Q: The target is the sulfurtransferase TusB from Gammaproteobacteria: MILHTVNKSPFSDSSFTDCLKFCRAGSSVLLIEDGVYAGKKATHYSELIENHRDITFYALAVDVNARGLKQDISTNITLISDSEFVELTVTHHSVQSWF

The starting binder is a nanobody: EVQLVESGGGLVQPGGSLRLSCAASGFTFKLYWMYWVRQAPGKGLEWVATINNGGGYTYYVDSVKGRFTISRDNAKKSLYLQMNSLRAEDTAVYYCARDSPIGLNTIRPNLGNDYRGQGTLVTVSS

Modelled complex:
């Protein structure tokens, strides 16, 4: 039960795709900072997300909004607040950061 | 404390329809995958349907595909199961379920570790 965090854009860094290789069924992935670009609709990376249907995806709402992506994020990604991020960290056994 | 309260069960003839509801409280509903499971008289728990945290993906046991529809409303913290074309084999206590803990969310729930309500009885009989 690992919460993975990804903070770099998949368009310039392999952290997101590397993270997916490590994920198992029931893993969670939280997109933060530039990592939220992995969730952008109609991209190769949103297709990867659709193909990992046994993984739960989240994105920080503040990072999505700051980049103007609120209307352009896949509906399969749940936007969360900072307090909901804290909830995720305390309910998972471990957190793995990908930077 | 996690609470799940199912409602909407009853007696219905074969071919009939029912809509089940589940009211959730005590947890951040939108973070979790949700499930319907059922238990027929004298049998173990059977997975019926799954919906992911955002509602974009749904999954069904083969015996209910095309007849049942799972849905959710995250603003109302509610889960639903629309059951059409009911058959005698659908007679069971139906439970709303949430996987526990977060990070074990899968297409099929871990039936041993799920939070469940008290259930609602569906009887399909002539």

Where does it sit?

A: It covers target strand residues T56, Y58 and T78, the helix bearing E84, E87 and T91, and nearby loops. Numbering is sequential along each chain, without an antibody scheme. All structures and outcomes here are computed, and none is confirmed by experiment.

Q: The binder's N53, in CDR2, hydrogen-bonds to target T78, while T106 in CDR3 grazes target G26. What do N53Y and T106Y do?

A: This candidate is predicted to bind far worse than the starting design, our reference. No reliable pose emerges, and neither mutation can be singled out.

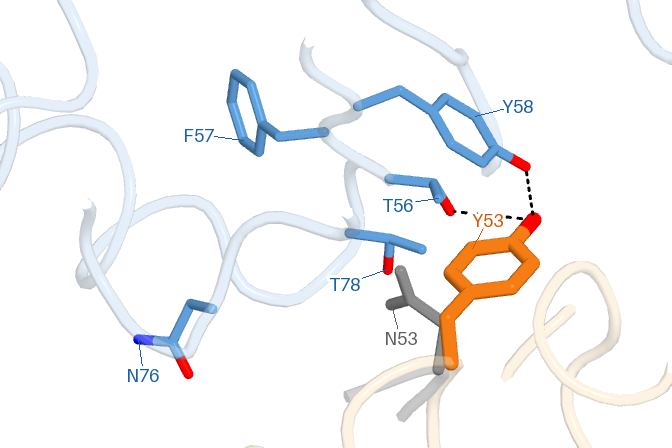
N53Y near target T56, Y58 and T78, with the old side chain gray, the new one orange and target residues blue. In every panel, a dashed line is a polar contact in that particular model; only those that persist from model to model count as bonds in the text.

Q: K30 in CDR1 lies against target T78, hydrogen-bonds to L79's backbone and forms a salt bridge with E84. L104 in CDR3 touches target M1. What about K30W with L104I?

A: The pair is predicted to bind much more weakly, with no dependable pose. Losing lysine's charge pairing is a plausible cause, though L104I may contribute.

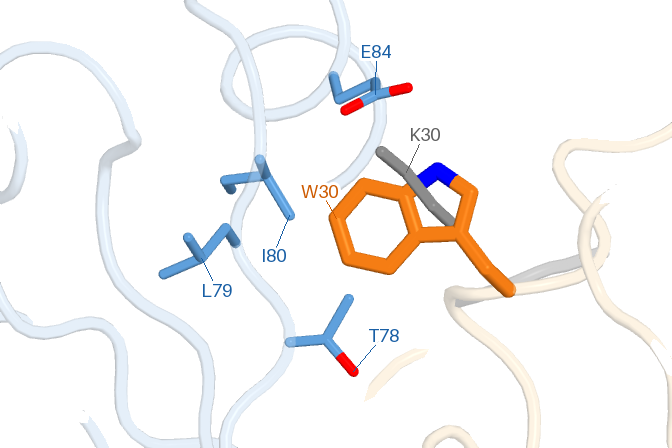
K30W, overlaid on the earlier pose, near target T78, L79 and E84.

Q: And K30Y with Y57Q? In CDR2, Y57 rests against target E50, R53 and N76, hydrogen-bonding to the last.

A: That candidate is predicted to bind far worse, and its placement is uncertain. Tyrosine, like tryptophan, cannot replace K30's positive charge, which may matter.

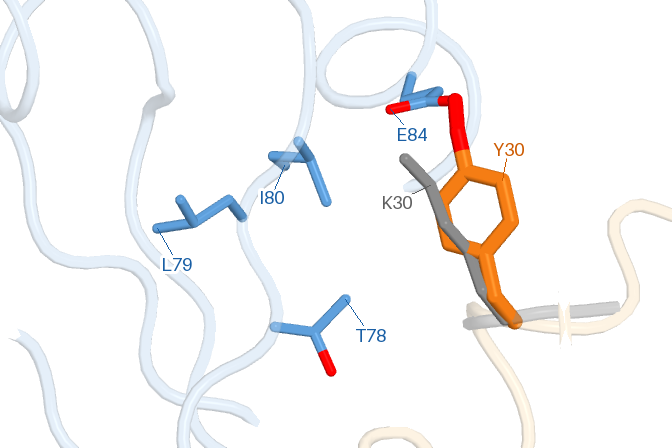
K30Y near target T78, L79 and E84.

Q: G103 in CDR3 brushes target M1, G26 and H92. What does G103Y do?

A: Predicted binding is about the same, so the reference stays. The tyrosine finds no stable partner, although binder L104 gains contact with target H92, and binder N105 with target G26.

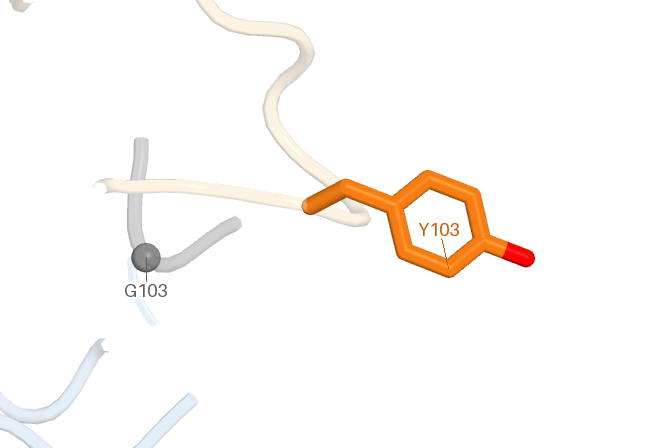
G103Y, with the old binder overlaid on the new pose.

Q: What about Y57S alone, given that tyrosine's contacts with target E50, R53 and N76?

A: It is predicted to bind about as well and is not kept. Serine merely skims N76, suggesting the ring's contacts are dispensable.

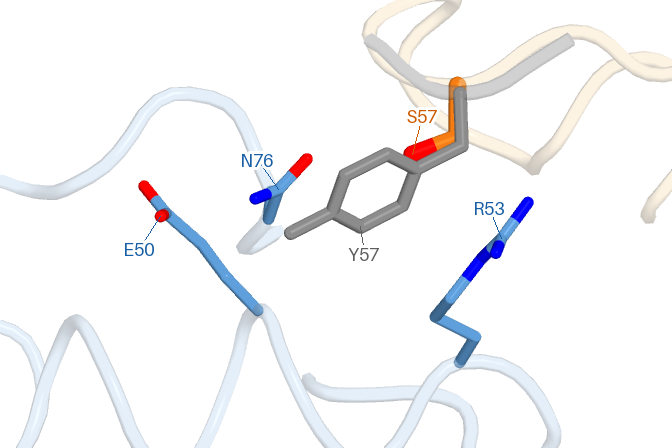
Y57S near target E50, R53 and N76.

Q: I102 in CDR3 sits against target T91 and H92. How does I102G fare?

A: It is predicted to bind better and becomes the reference. Glycine only brushes target M1, T91 and H93; removing the branched side chain may let the loop settle more comfortably.

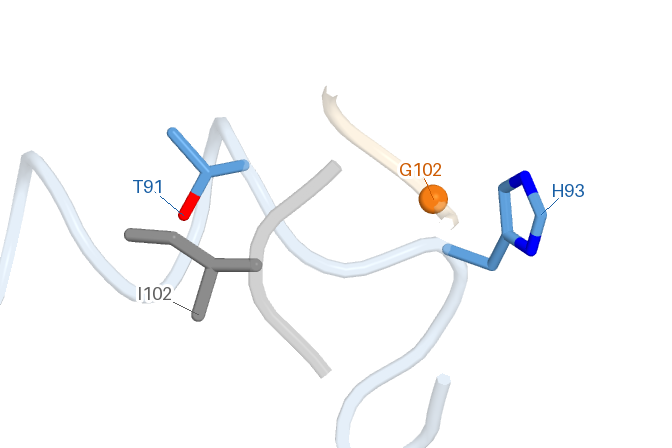
I102G near target T91 and H93, with the old binder overlaid on the new pose.

Q: Its neighbor P101 lightly touches target T91. What happens with P101Q?

A: Predicted binding is essentially unchanged, and the reference stands. Glutamine makes no lasting contact, so removing proline's rigidity seems insufficient.

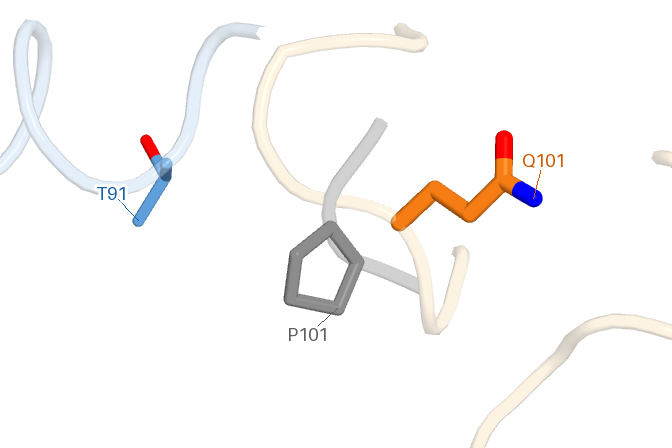
P101Q near target T91.

Q: And P101E with G103S, where the glycine now grazes target M1?

A: Together they are predicted to bind more tightly, and both carry forward. Their own contacts stay faint, while the backbone of binder T28 gains a hydrogen bond to target E87. The benefit may be indirect.

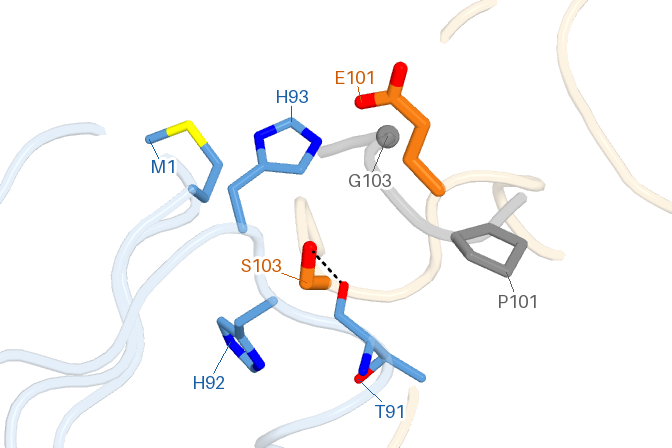
G103S and P101E near target M1, T91 and H92, with the old binder overlaid on the new pose.

Q: N105 in CDR3 skims target G26, D54, T56 and Y58. What does N105L do?

A: It is predicted to bind far worse. Leucine settles against G26, but the new T28 bond disappears and binder W33 loses its packing against target D54. A hydrophobic group in this polar patch may shift the binder.

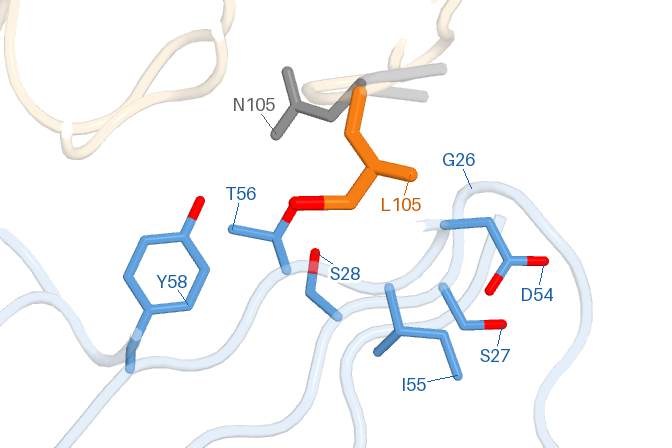
N105L near target G26, D54, T56 and Y58.

Q: G56 in CDR2 has no consistent target contact. What about G56E?

A: This mutation is predicted to bind better and joins the reference. Glutamate reaches target N76, probably extending the interface where glycine could not.

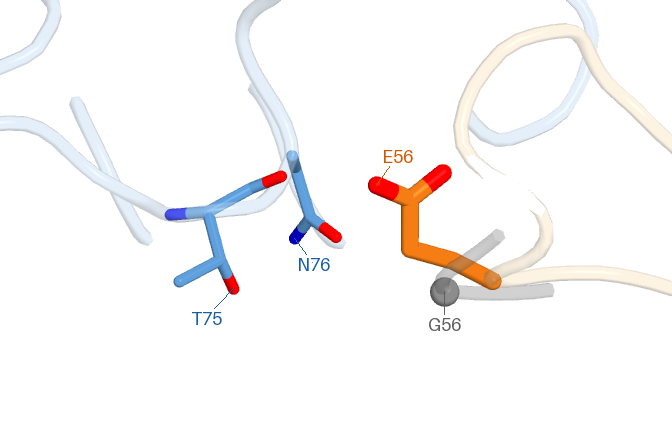
G56E near target T75 and N76.

Q: Binder E56 and E101 now lean on target N76 and T91 respectively. S103 grazes target M1, and T106 grazes M1, A25 and G26. What about E56G, E101A, S103G and T106P?

A: The combination is predicted to bind much more weakly. Proline meets target A25, G26 and D54, but both glutamates' packing goes, as do binder G102's backbone hydrogen bonds to target M1 and T91. Undoing earlier gains and stiffening the loop could both contribute.

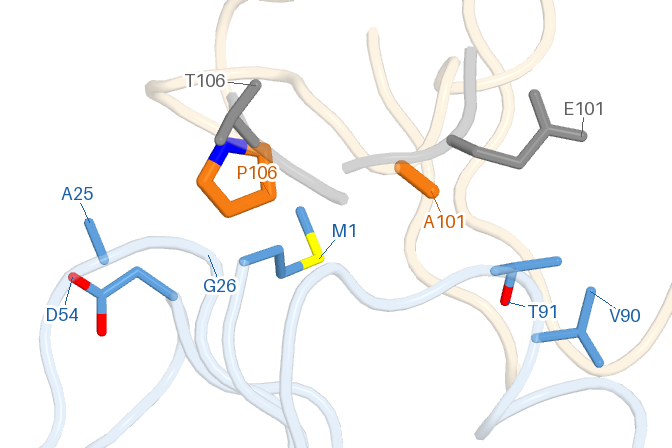
T106P and E101A near target A25, G26, D54 and T91.

Q: Binder K30 still engages target T78, L79 and E84. What does K30S do alone?

A: It is predicted to bind far worse. Serine hardly reaches T78, and the salt bridge and hydrogen bond vanish. With the aromatic replacements, this suggests the position needs both length and positive charge.

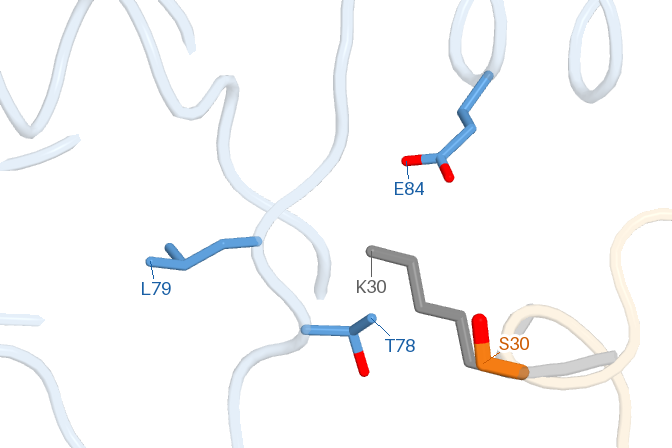
K30S near target T78, L79 and E84.

Q: L31 in CDR1 nestles among target Y58, E87 and L88. Binder Y57 touches target R53, L104 touches T91, and N105 hydrogen-bonds to Y58. What about L31F, Y57P, L104G and N105Y?

A: This candidate is predicted to bind far more weakly. Without a trustworthy pose, contacts cannot explain why; larger rings or proline's backbone constraint might be responsible.

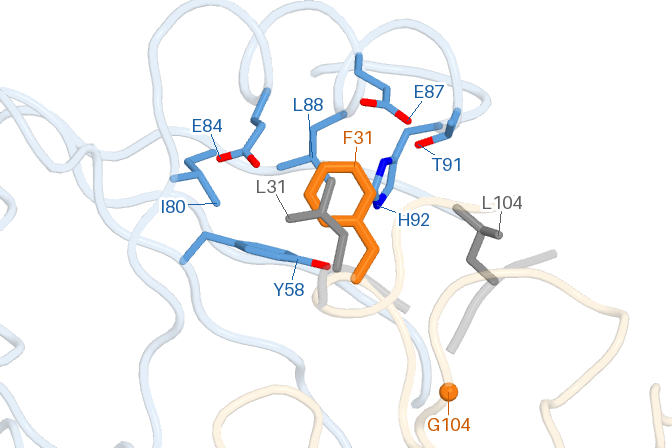
L31F and L104G near target Y58, E87, L88 and T91.

Q: With binder S103 brushing target M1 and L104 against target T91, what do S103V and L104D do?

A: They are predicted to bind much worse. Valine meets target H92 and aspartate grazes M1 and G26, while binder Y32 loses its packing on target E87 and T91. The altered CDR3 may loosen CDR1's hold on the helix.

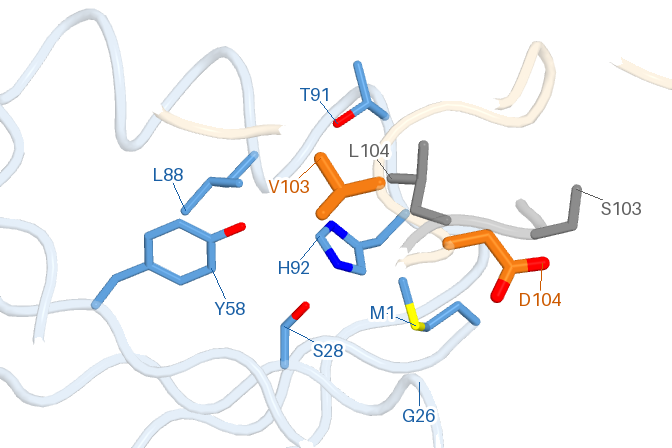
S103V and L104D near target M1, G26, T91 and H92, with the old binder overlaid on the new pose.

Q: W33 in CDR1 lies against target D54 and hydrogen-bonds to T56. How does W33T fare?

A: With threonine, the nanobody is predicted to bind far worse. Both contacts disappear, probably because the short side chain lacks the indole's reach and broad surface.

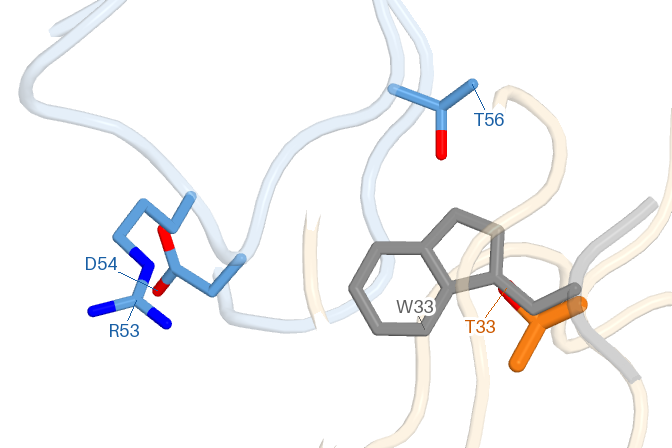
W33T near target R53, D54 and T56.

Q: N52 in CDR2 and P109 and D114 in CDR3 have no stable target partners, while L104 touches target T91. What about N52K, L104G, P109G and D114L?

A: This candidate is predicted to bind more tightly and becomes the reference. K52 hydrogen-bonds to the backbone of target R53 and I55. Binder S103 now hydrogen-bonds to target S28 and Y58, although E101 loses its packing on target T91 and G102 its bond to target M1. Lysine's amine suits backbone carbonyls, and the glycines may let CDR3 rearrange, but no mutation is isolated.

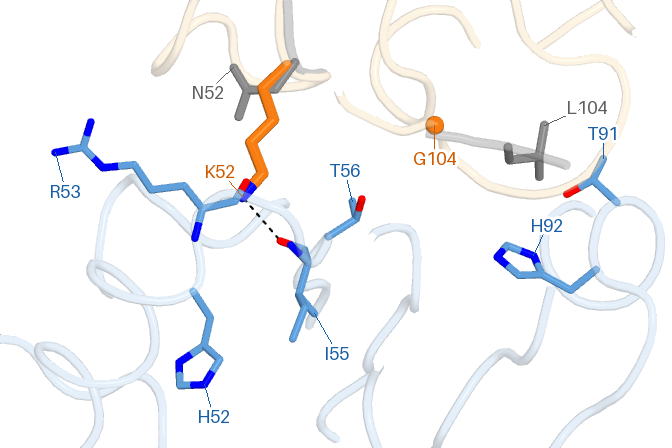
L104G and N52K near target R53, I55 and T91.

Q: Binder N53 still hydrogen-bonds to target T78, and Y59 in CDR2 grazes target R53. What do N53I and Y59P do?

A: The pair is predicted to bind worse. Isoleucine lies against target T56, Y58 and T78 without the hydrogen bond, and proline finds no partner. Either the lost bond or backbone strain could outweigh the added packing.

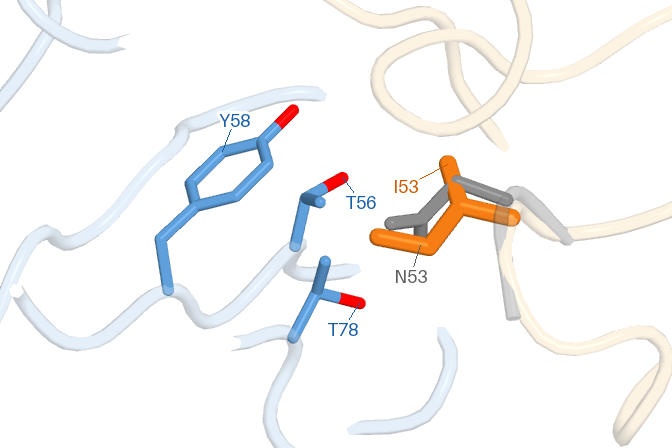
N53I near target T56, Y58 and T78.

Q: Which design is best overall?

A: The one carrying N52K, G56E, P101E, I102G, G103S, L104G, P109G and D114L is predicted to bind far better than the start, with a confidently modelled interface: EVQLVESGGGLVQPGGSLRLSCAASGFTFKLYWMYWVRQAPGKGLEWVATIKNGGEYTYYVDSVKGRFTISRDNAKKSLYLQMNSLRAEDTAVYYCARDSEGSGNTIRGNLGNLYRGQGTLVTVSS

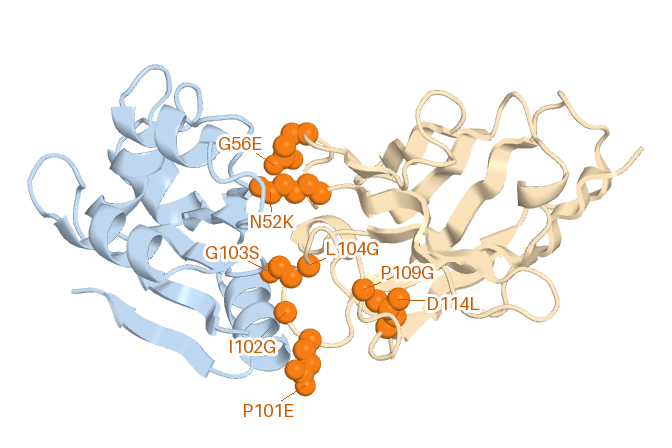
The final complex, with the target pale blue, the binder pale orange and side chains that differ from the start as orange spheres.

Q: What does this target want from a binder?

A: The predictions favor an intact CDR1: positive K30 paired with target E84, large W33 reaching target D54 and T56, hydrophobic L31 against target Y58 and L88, and T28 and Y32 hydrogen-bonding to target E87. Single mutations support K30 and W33 most directly.

In CDR2, they favor polar side chains: K52 for the target's backbone, N53 for target T78 and glutamate at 56, while Y57's ring appears optional. In CDR3, they favor small residues at 102 to 104, with G102's backbone bonding to target T91 and S103 to target S28, Y58 and H92.

They argue against replacing K30, shrinking W33 or putting leucine at 105. Candidates with new prolines also fare poorly, though always alongside other mutations.